User: The target is a sigma factor from Pediococcus, possibly just one domain of it: MKNVKSRMVKRAIHGDQQAFAQLILAQTEYLTRTGYLYLSREVDVQDAISETTLIAFHSISQLQKPELFRTWLTKILIRQCYKRYEEKAYEEYDVTKLAKLPSSLVGATVDEKLDLLGGIKTTE

The starting design is a minibinder of 87 residues: MFEEMERVISDAKRVLELFLDDKISKAETEKKVGELLRRFGEAERTVAAQLAERAGAPGAEEELQEFKKNIAKFNFLMILFSIALSN

Folding the sequences together gives this model.
């Protein structure tokens, strides 16, 4: 089990995108529990995990030691949790000023997040 | 209220697992993702209409948070699909 995981991390480091997706999917429960150490609402935890996934995807080739994968991933998640904690405090504090801006769209749609991956195509 | 959104999320996870286990092809997976996107979009619009009707009612804020949670869960799976299906 550990040898298979270590090989999968090495494959992801070298650009195997299916290996990367499988690693993240396998970490979902861990990431969720860890996110709840910092955030109280499940929507915020899920958003932090999504941003963590995008950042990790673009930076995993920089991971020098495959055995550090979970620690490395966890540090990214904690940073995203902290960023969201700050954003929540700002929103509660600055609601009146935000009312002067055009109505923001609801949070990023699936299509908008997919577009962040540089034109990865879906069927519609 | 959320049954169809949750069903689509569960189906999306199953399809992703099947693809990652090499049990369905890339082409079949792309077809299923298109179907999942259509189903989720319709379910999302249905729940959004129900939430609008219930604005201000008891429990409406909790329902809004559940709605946002389901959207976030589906978005996460779509990110993984996008990564897994690249190239």
């Amino acid at each position: 089990m550990k040898n298979v995981k270590s090989r999968m991390v090495k494959r992801a480091i070298h650009g195997d995108q299916q290996a990367f997706a499988q690693l993240i999917l396998a970490q979902t429960e861990y990431l969720t529990r860890t996110g709840y150490l910092y955030l109280s609402r499940e929507v915020d935890v899920q958003d932090a995990i999504s941003e963590t996934t995008l950042i990790a995807f673009h930076s995993i080739s920089q991971l020098q030691k495959p055995e550090l994968f979970r620690t490395w991933l966890t540090k990214i998640l904690i940073r995203q949790c902290y960023k969201r904690y700050e954003e929540k405090a700002y929103e509660e504090y600055d609601v009146t000023k935000l009312a002067k801006l055009p109505s923001s769209l609801v949070g990023a749609t699936v299509d908008e997040k997919l577009d962040l991956l540089g034109g990865i195509k879906t069927t519609e | 209220m959320f049954e169809e959104m949750e069903r689509v999320i569960s189906d999306a996870k199953r399809v992703l697992e099947l693809f990652l286990d090499d049990k369905i092809s890339k082409a079949e997976t792309e077809k299923k993702v298109g179907e999942l996107l259509r189903r989720f979009g319709e379910a999302e619009r249905t729940v959004a209409a129900q939430l609008a009707e219930r604005a201000g009612a008891p429990g409406a804020e909790e329902e809004l948070q559940e709605f946002k949670k389901n959207i976030a869960k589906f978005n996460f799976l779509m990110i993984l699909f996008s990564i897994a299906l690249s190239n």

Where do they meet?

Expert: On a mostly helical face of the target. The binder's first helix lies against target Gln18, Ala21, Gln22 and Leu25. Its third helix covers hydrophobic target residues, including Ile24, Ile49, Leu54 and Phe57, and reaches a charged edge at Arg41 and Glu42. All structures here are computed, and every effect on binding is a judgment drawn from those models, not a measurement.

User: Binder Lys73 forms a salt bridge with target Glu42 and rests against Gln46. What does K73R do?

Expert: It is predicted to be harmful, and the starting design stays. The variant cannot be placed reliably on the target. Arginine keeps the positive charge, so its broader tip may fit these surroundings less well.

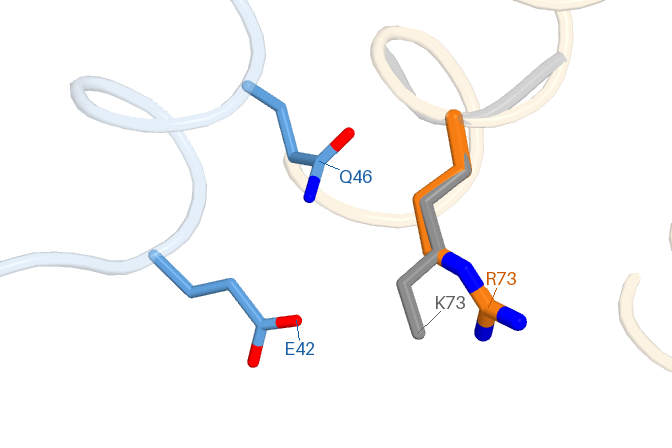
K73R beside target Glu42 and Gln46, with the old side chain gray, the new one orange and target residues blue. Throughout, dashed lines are the polar contacts of just the one model drawn; the text counts only contacts that most of the models share.

User: What about Q65H with I79V? Binder Gln65 hydrogen-bonds to target Arg41, and Ile79 lies against target Ser50 and Leu54.

Expert: The pair underperforms the starting design in silico, with no dependable binding position. Histidine might miss the hydrogen bond, and the shorter valine might leave a gap. Either could be responsible.

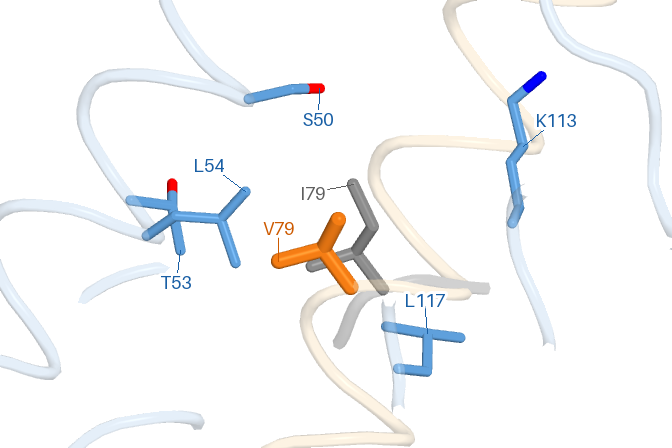
I79V with target Ser50, Thr53 and Leu54.

User: Take K13R, E63L, Q65E and K73R together. Binder Lys13 and Glu63 have no lasting target contacts, while Gln65 and Lys73 meet the charged edge as before.

Expert: The calculation favors this variant, making it the best design so far, and all four edits carry forward. Glu65 forms a salt bridge with target Arg41, Arg13 reaches target Leu25, and binder Ile83 gains a contact with target Ile120. Leu63 has no regular partner, and Arg73 keeps Gln46 but loses the bridge to Glu42.

Pairing an acid with Arg41 plausibly helps, though no edit is isolated. K73R was disfavored alone, so its effect may depend on its companions, or they may outweigh it.

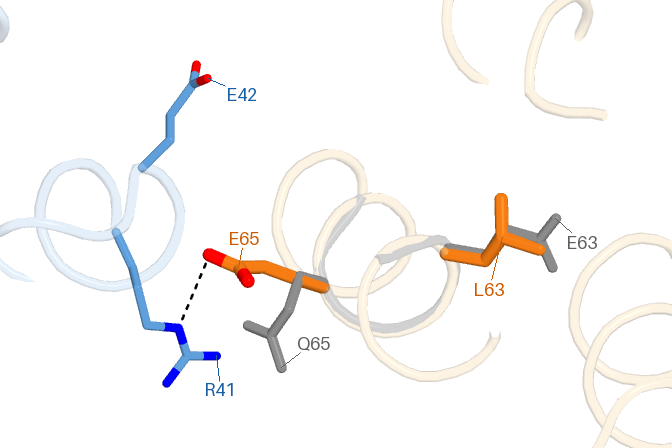
Q65E and E63L with target Arg41 and Glu42.

User: How do L37V, L64Y, K68V and F76W fare? Binder Leu37, in the second helix, contacts target Lys113, and Leu64 grazes Leu98. Binder Lys68 meets target Val43 and Leu101, and Phe76 sits against Ile24 and Ile49.

Expert: This is expected to be a weaker binder than the best design so far, and its placement is uncertain. Tryptophan may be too bulky for the space between the target's isoleucines, but the other edits also reshape side chains near the target.

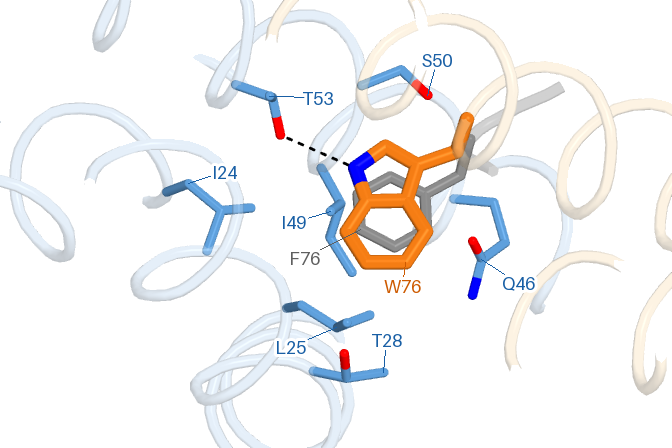
F76W with target Ile24, Leu25 and Ile49.

User: In the first helix, binder Leu16 touches target Leu25 and Phe19 touches Gln18. What happens with L16H and F19Y?

Expert: They are predicted to be very harmful, leaving no trustworthy arrangement of the complex. Both add polar groups. Histidine is probably a poorer partner for the nonpolar Leu25, and tyrosine's hydroxyl may be unwelcome too.

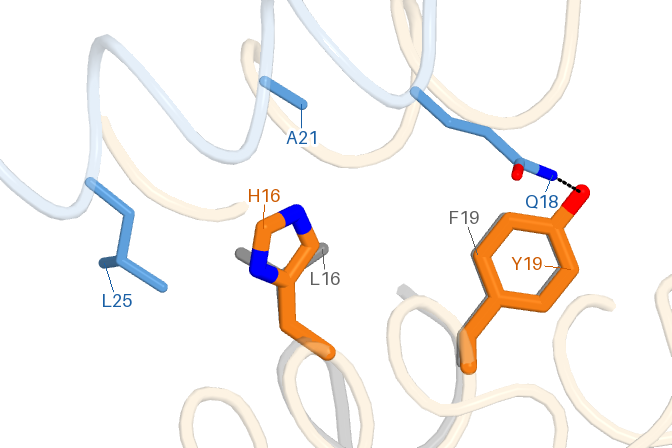
L16H and F19Y with target Gln18, Ala21 and Leu25.

User: Consider L64Q, K69L, A72I and R73T. Binder Leu64 brushes target Leu98, Lys69 meets Glu42, and Arg73 meets Gln46. Binder Ala72 lightly touches target Val43, Gln46, Asp47 and Ser50.

Expert: The calculation strongly disfavors the set and gives it no settled position. It removes positive charges near target Glu42 and puts a branched side chain where alanine already reaches the target. Lost attraction and crowding are both plausible.

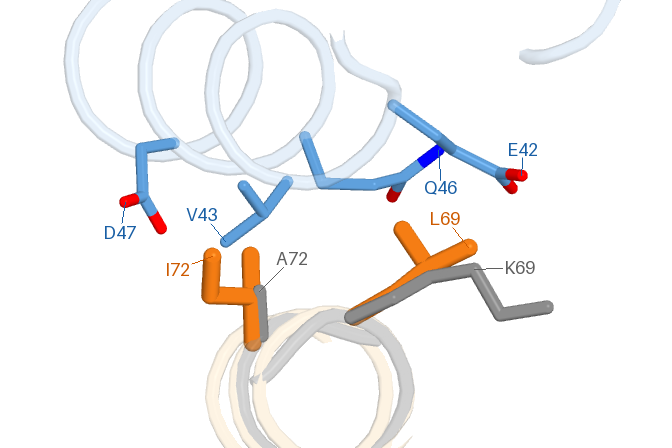
A72I and K69L with target Glu42, Val43, Gln46 and Asp47.

User: And L37E with K68Q? Binder Leu37 lies against target Lys113, and Lys68 against target Val43 and Leu101.

Expert: This variant badly underperforms in silico, and its contacts cannot be trusted. Glutamate near a lysine sounds attractive, but leucine may be supplying nonpolar contact or supporting the binder's fold. The pair does not show which edit is costly.

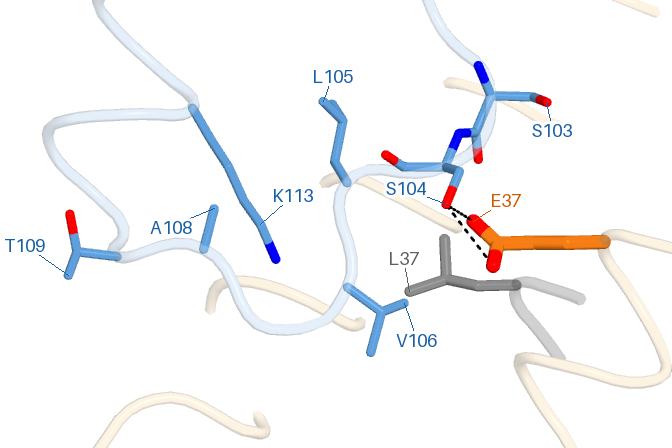
L37E with target Val106, Thr109 and Lys113.

User: Binder Leu20 nestles against target Gln18, Ala21 and Gln22. What does L20M do by itself?

Expert: It is expected to hurt a great deal, and no clear docking emerges. Methionine is also hydrophobic, but unbranched and more flexible. That suggests leucine's shape matters at this spot.

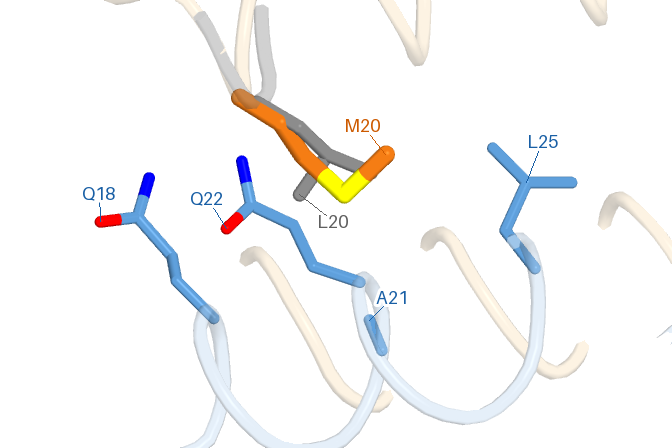
L20M with target Gln18, Ala21, Gln22 and Leu25.

User: What about E44S with S86T? Binder Glu44, in the second helix, has no consistent target contact. Ser86, in the terminal loop, hydrogen-bonds to target Gln17.

Expert: A much weaker binder is expected, with an unresolved placement. Threonine keeps the hydroxyl, but its methyl group could disturb the hydrogen bond. Serine at 44 could also make the helix less stable.

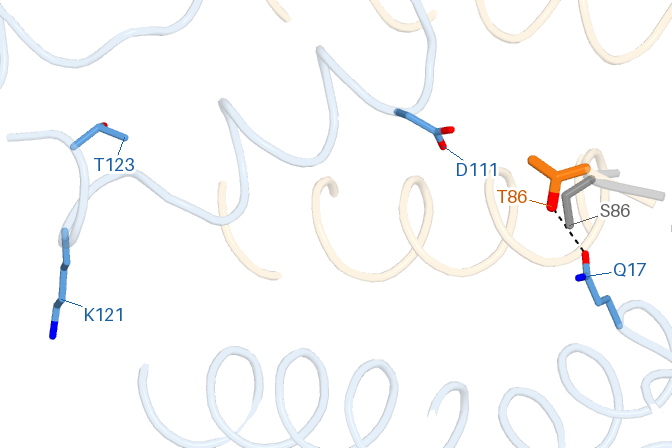
S86T with target Gln17, Asp111 and Lys121.

User: Binder Glu17 only skims target Leu25. How does E17Y compare?

Expert: It falls far short of the best design so far in silico, and the model cannot locate it with any certainty. So light an original contact does not explain the loss, though a large ring might crowd the interface's edge.

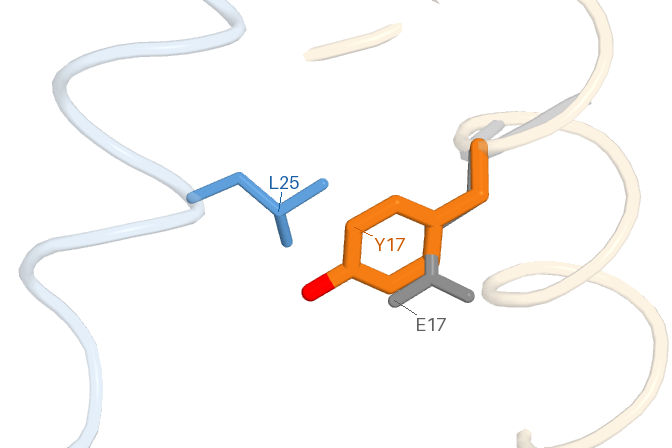
E17Y beside target Leu25.

User: Binder Asp21 makes glancing contact with target Gln22. What about D21E?

Expert: That edit is predicted to be helpful and is kept, giving a new best design so far. Glu21 has no persistent target contact. Elsewhere, binder Ala72 settles against target Gln46, while binder Ser82 and Ile83 lose target Ile120. These changes do not clearly explain the gain. Glutamate suits a helix better than aspartate, so the benefit may lie within the binder.

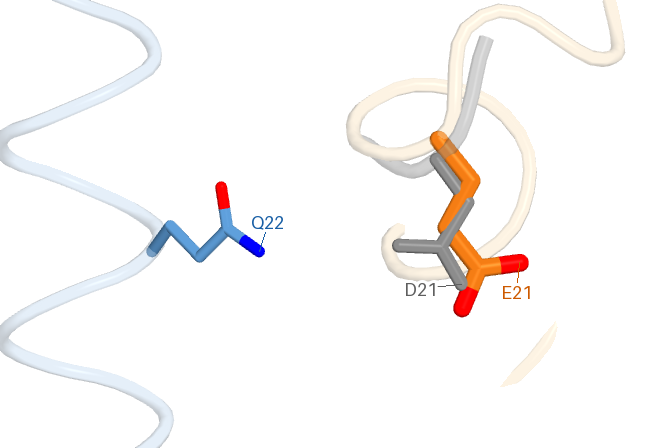
D21E beside target Gln22.

User: Take R13K, K68S, F76Y and I79N. Binder Arg13 touches target Leu25, and Lys68 touches Val43 while lying near the like-charged Arg41. Binder Phe76 meets target Ile24 and Ile49, and Ile79 meets Ser50 and Leu54.

Expert: The combination is heavily disfavored by the calculation, and its binding geometry is unclear. Tyrosine and asparagine bring polar groups to a largely hydrophobic surface, where they may shed water without finding partners. The other edits could contribute.

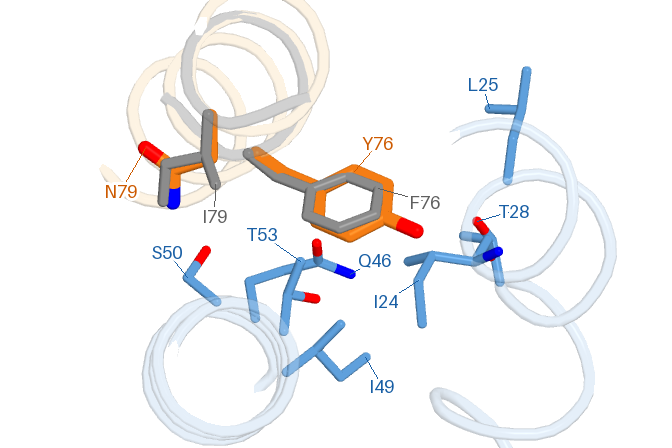
F76Y and I79N with target Ile24, Ile49, Ser50 and Thr53.

User: What do L16I and I79S do? Binder Leu16 rests on target Leu25, and Ile79 on target Ser50 and Leu54.

Expert: Together they are expected to hurt severely, with no convincing placement. Serine probably leaves much of isoleucine's space empty. At 16, isoleucine stays hydrophobic but branches nearer the backbone, which may spoil the fit.

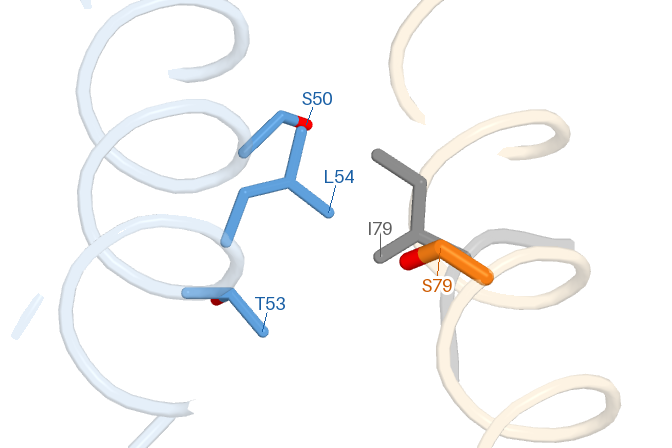
I79S with target Ser50, Thr53 and Leu54.

User: Consider R13Y, E17M, K68L and I79V. Binder Arg13 contacts target Leu25, which Glu17 grazes. Binder Lys68 sits by target Val43 and Arg41, and Ile79 by Ser50 and Leu54.

Expert: The variant is predicted to be a far weaker binder. It shifts on the target, with Tyr13 and Met17 against target Leu25 and Leu68 against Val43. Val79 keeps target Leu54 but loses Ser50, and binder Ala72 loses target Gln46. The new hydrophobic contacts may come at the expense of the third helix's seating.

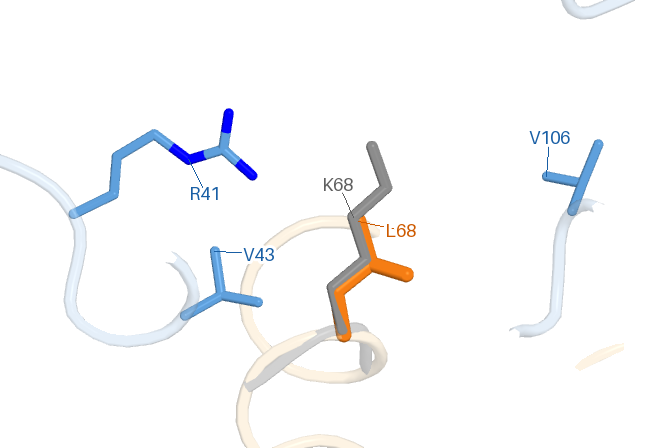
K68L with target Arg41, Val43 and Val106.

User: What about E4D with K68Q? Binder Glu4, in the first helix, has no stable target contact. Lys68 touches target Val43, with its positive charge close to Arg41.

Expert: This pair outperforms the best design so far in silico, and both edits carry forward. Asp4 also lacks a regular partner, and Gln68 just brushes Val43. Removing the repulsion with Arg41 is a plausible benefit, but neither edit is isolated. Every other variant that replaces Lys68 fares worse, including the one pairing K68Q with L37E, so the accompanying edits or the background seem to matter.

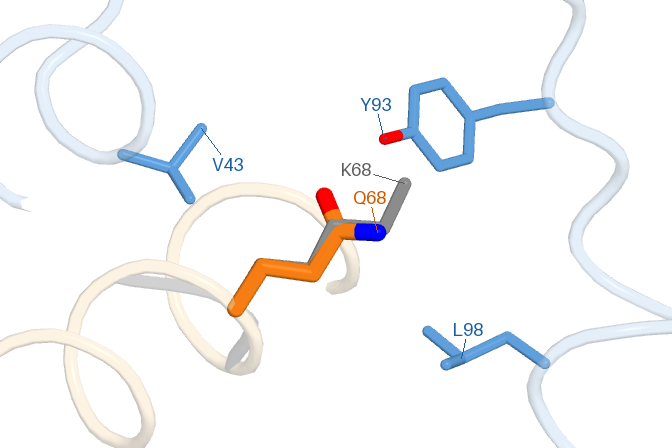
K68Q with target Val43, Tyr93 and Leu98.

User: How do L16N, F19L, L20F and E65S fare? Binder Leu16 meets target Leu25, Phe19 meets Gln18, and Leu20 meets Gln18, Ala21 and Gln22. Binder Glu65 forms the salt bridge with target Arg41.

Expert: They are predicted to be highly harmful, and the complex is poorly defined. The edits reshape the first helix's hydrophobic face and remove the acid that pairs with Arg41, so both contact regions probably suffer.

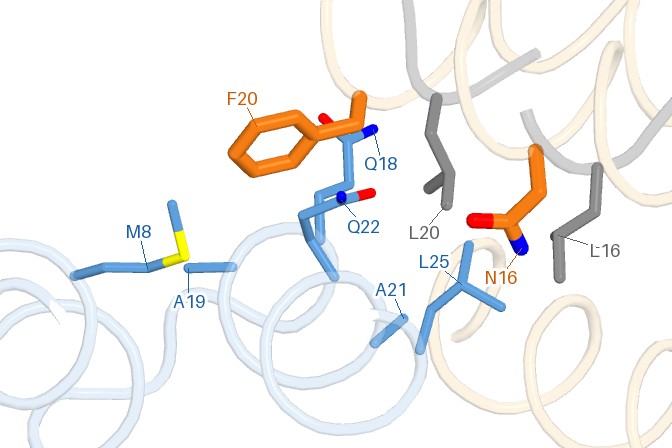
L20F and L16N with target Gln18, Ala21, Gln22 and Leu25.

User: Which design comes out best overall?

Expert: The one carrying E4D, K13R, D21E, E63L, Q65E, K68Q and K73R: MFEDMERVISDARRVLELFLEDKISKAETEKKVGELLRRFGEAERTVAAQLAERAGAPGAEELLEEFQKNIARFNFLMILFSIALSN

It is expected to be a much stronger binder than the starting design, and its interface is modelled with confidence.

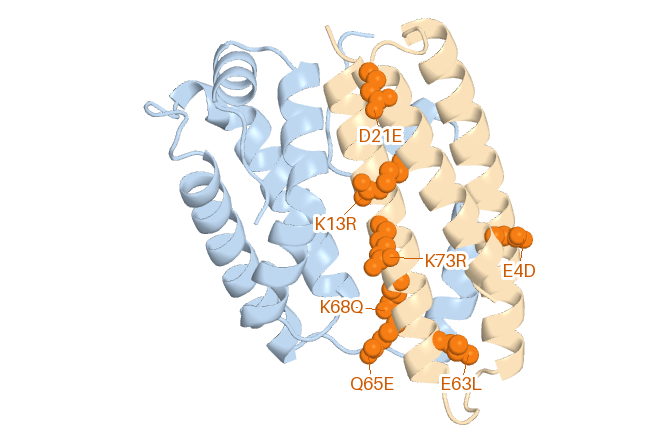
The final complex, with the target pale blue, the binder pale orange and side chains that differ from the start as orange spheres.

User: What does this target want from a binder?

Expert: The predictions favor well-fitted hydrophobic side chains on two helices. In the first, binder Leu16 meets target Leu25, helped by Arg13, while Phe19 and Leu20 cover the stretch around target Gln18. In the third, binder Phe76 and Leu80 cover target Ile24, Leu25 and Ile49, and Ile79 fits against Ser50 and Leu54. Binder Ile83 reaches target Gln17, Phe20 and Phe57, although neither it nor Leu80 is varied.

At the charged edge, the favored design has an acid at 65 for target Arg41 and neutral glutamine at 68. Its long, basic Lys69 and Arg73 lie against target Glu42 and Gln46.

The predictions argue against methionine at binder position 20 and tyrosine at 17. Evidence from combined edits also discourages polar or differently shaped replacements at 16, 19, 76 and 79, and added bulk at 72.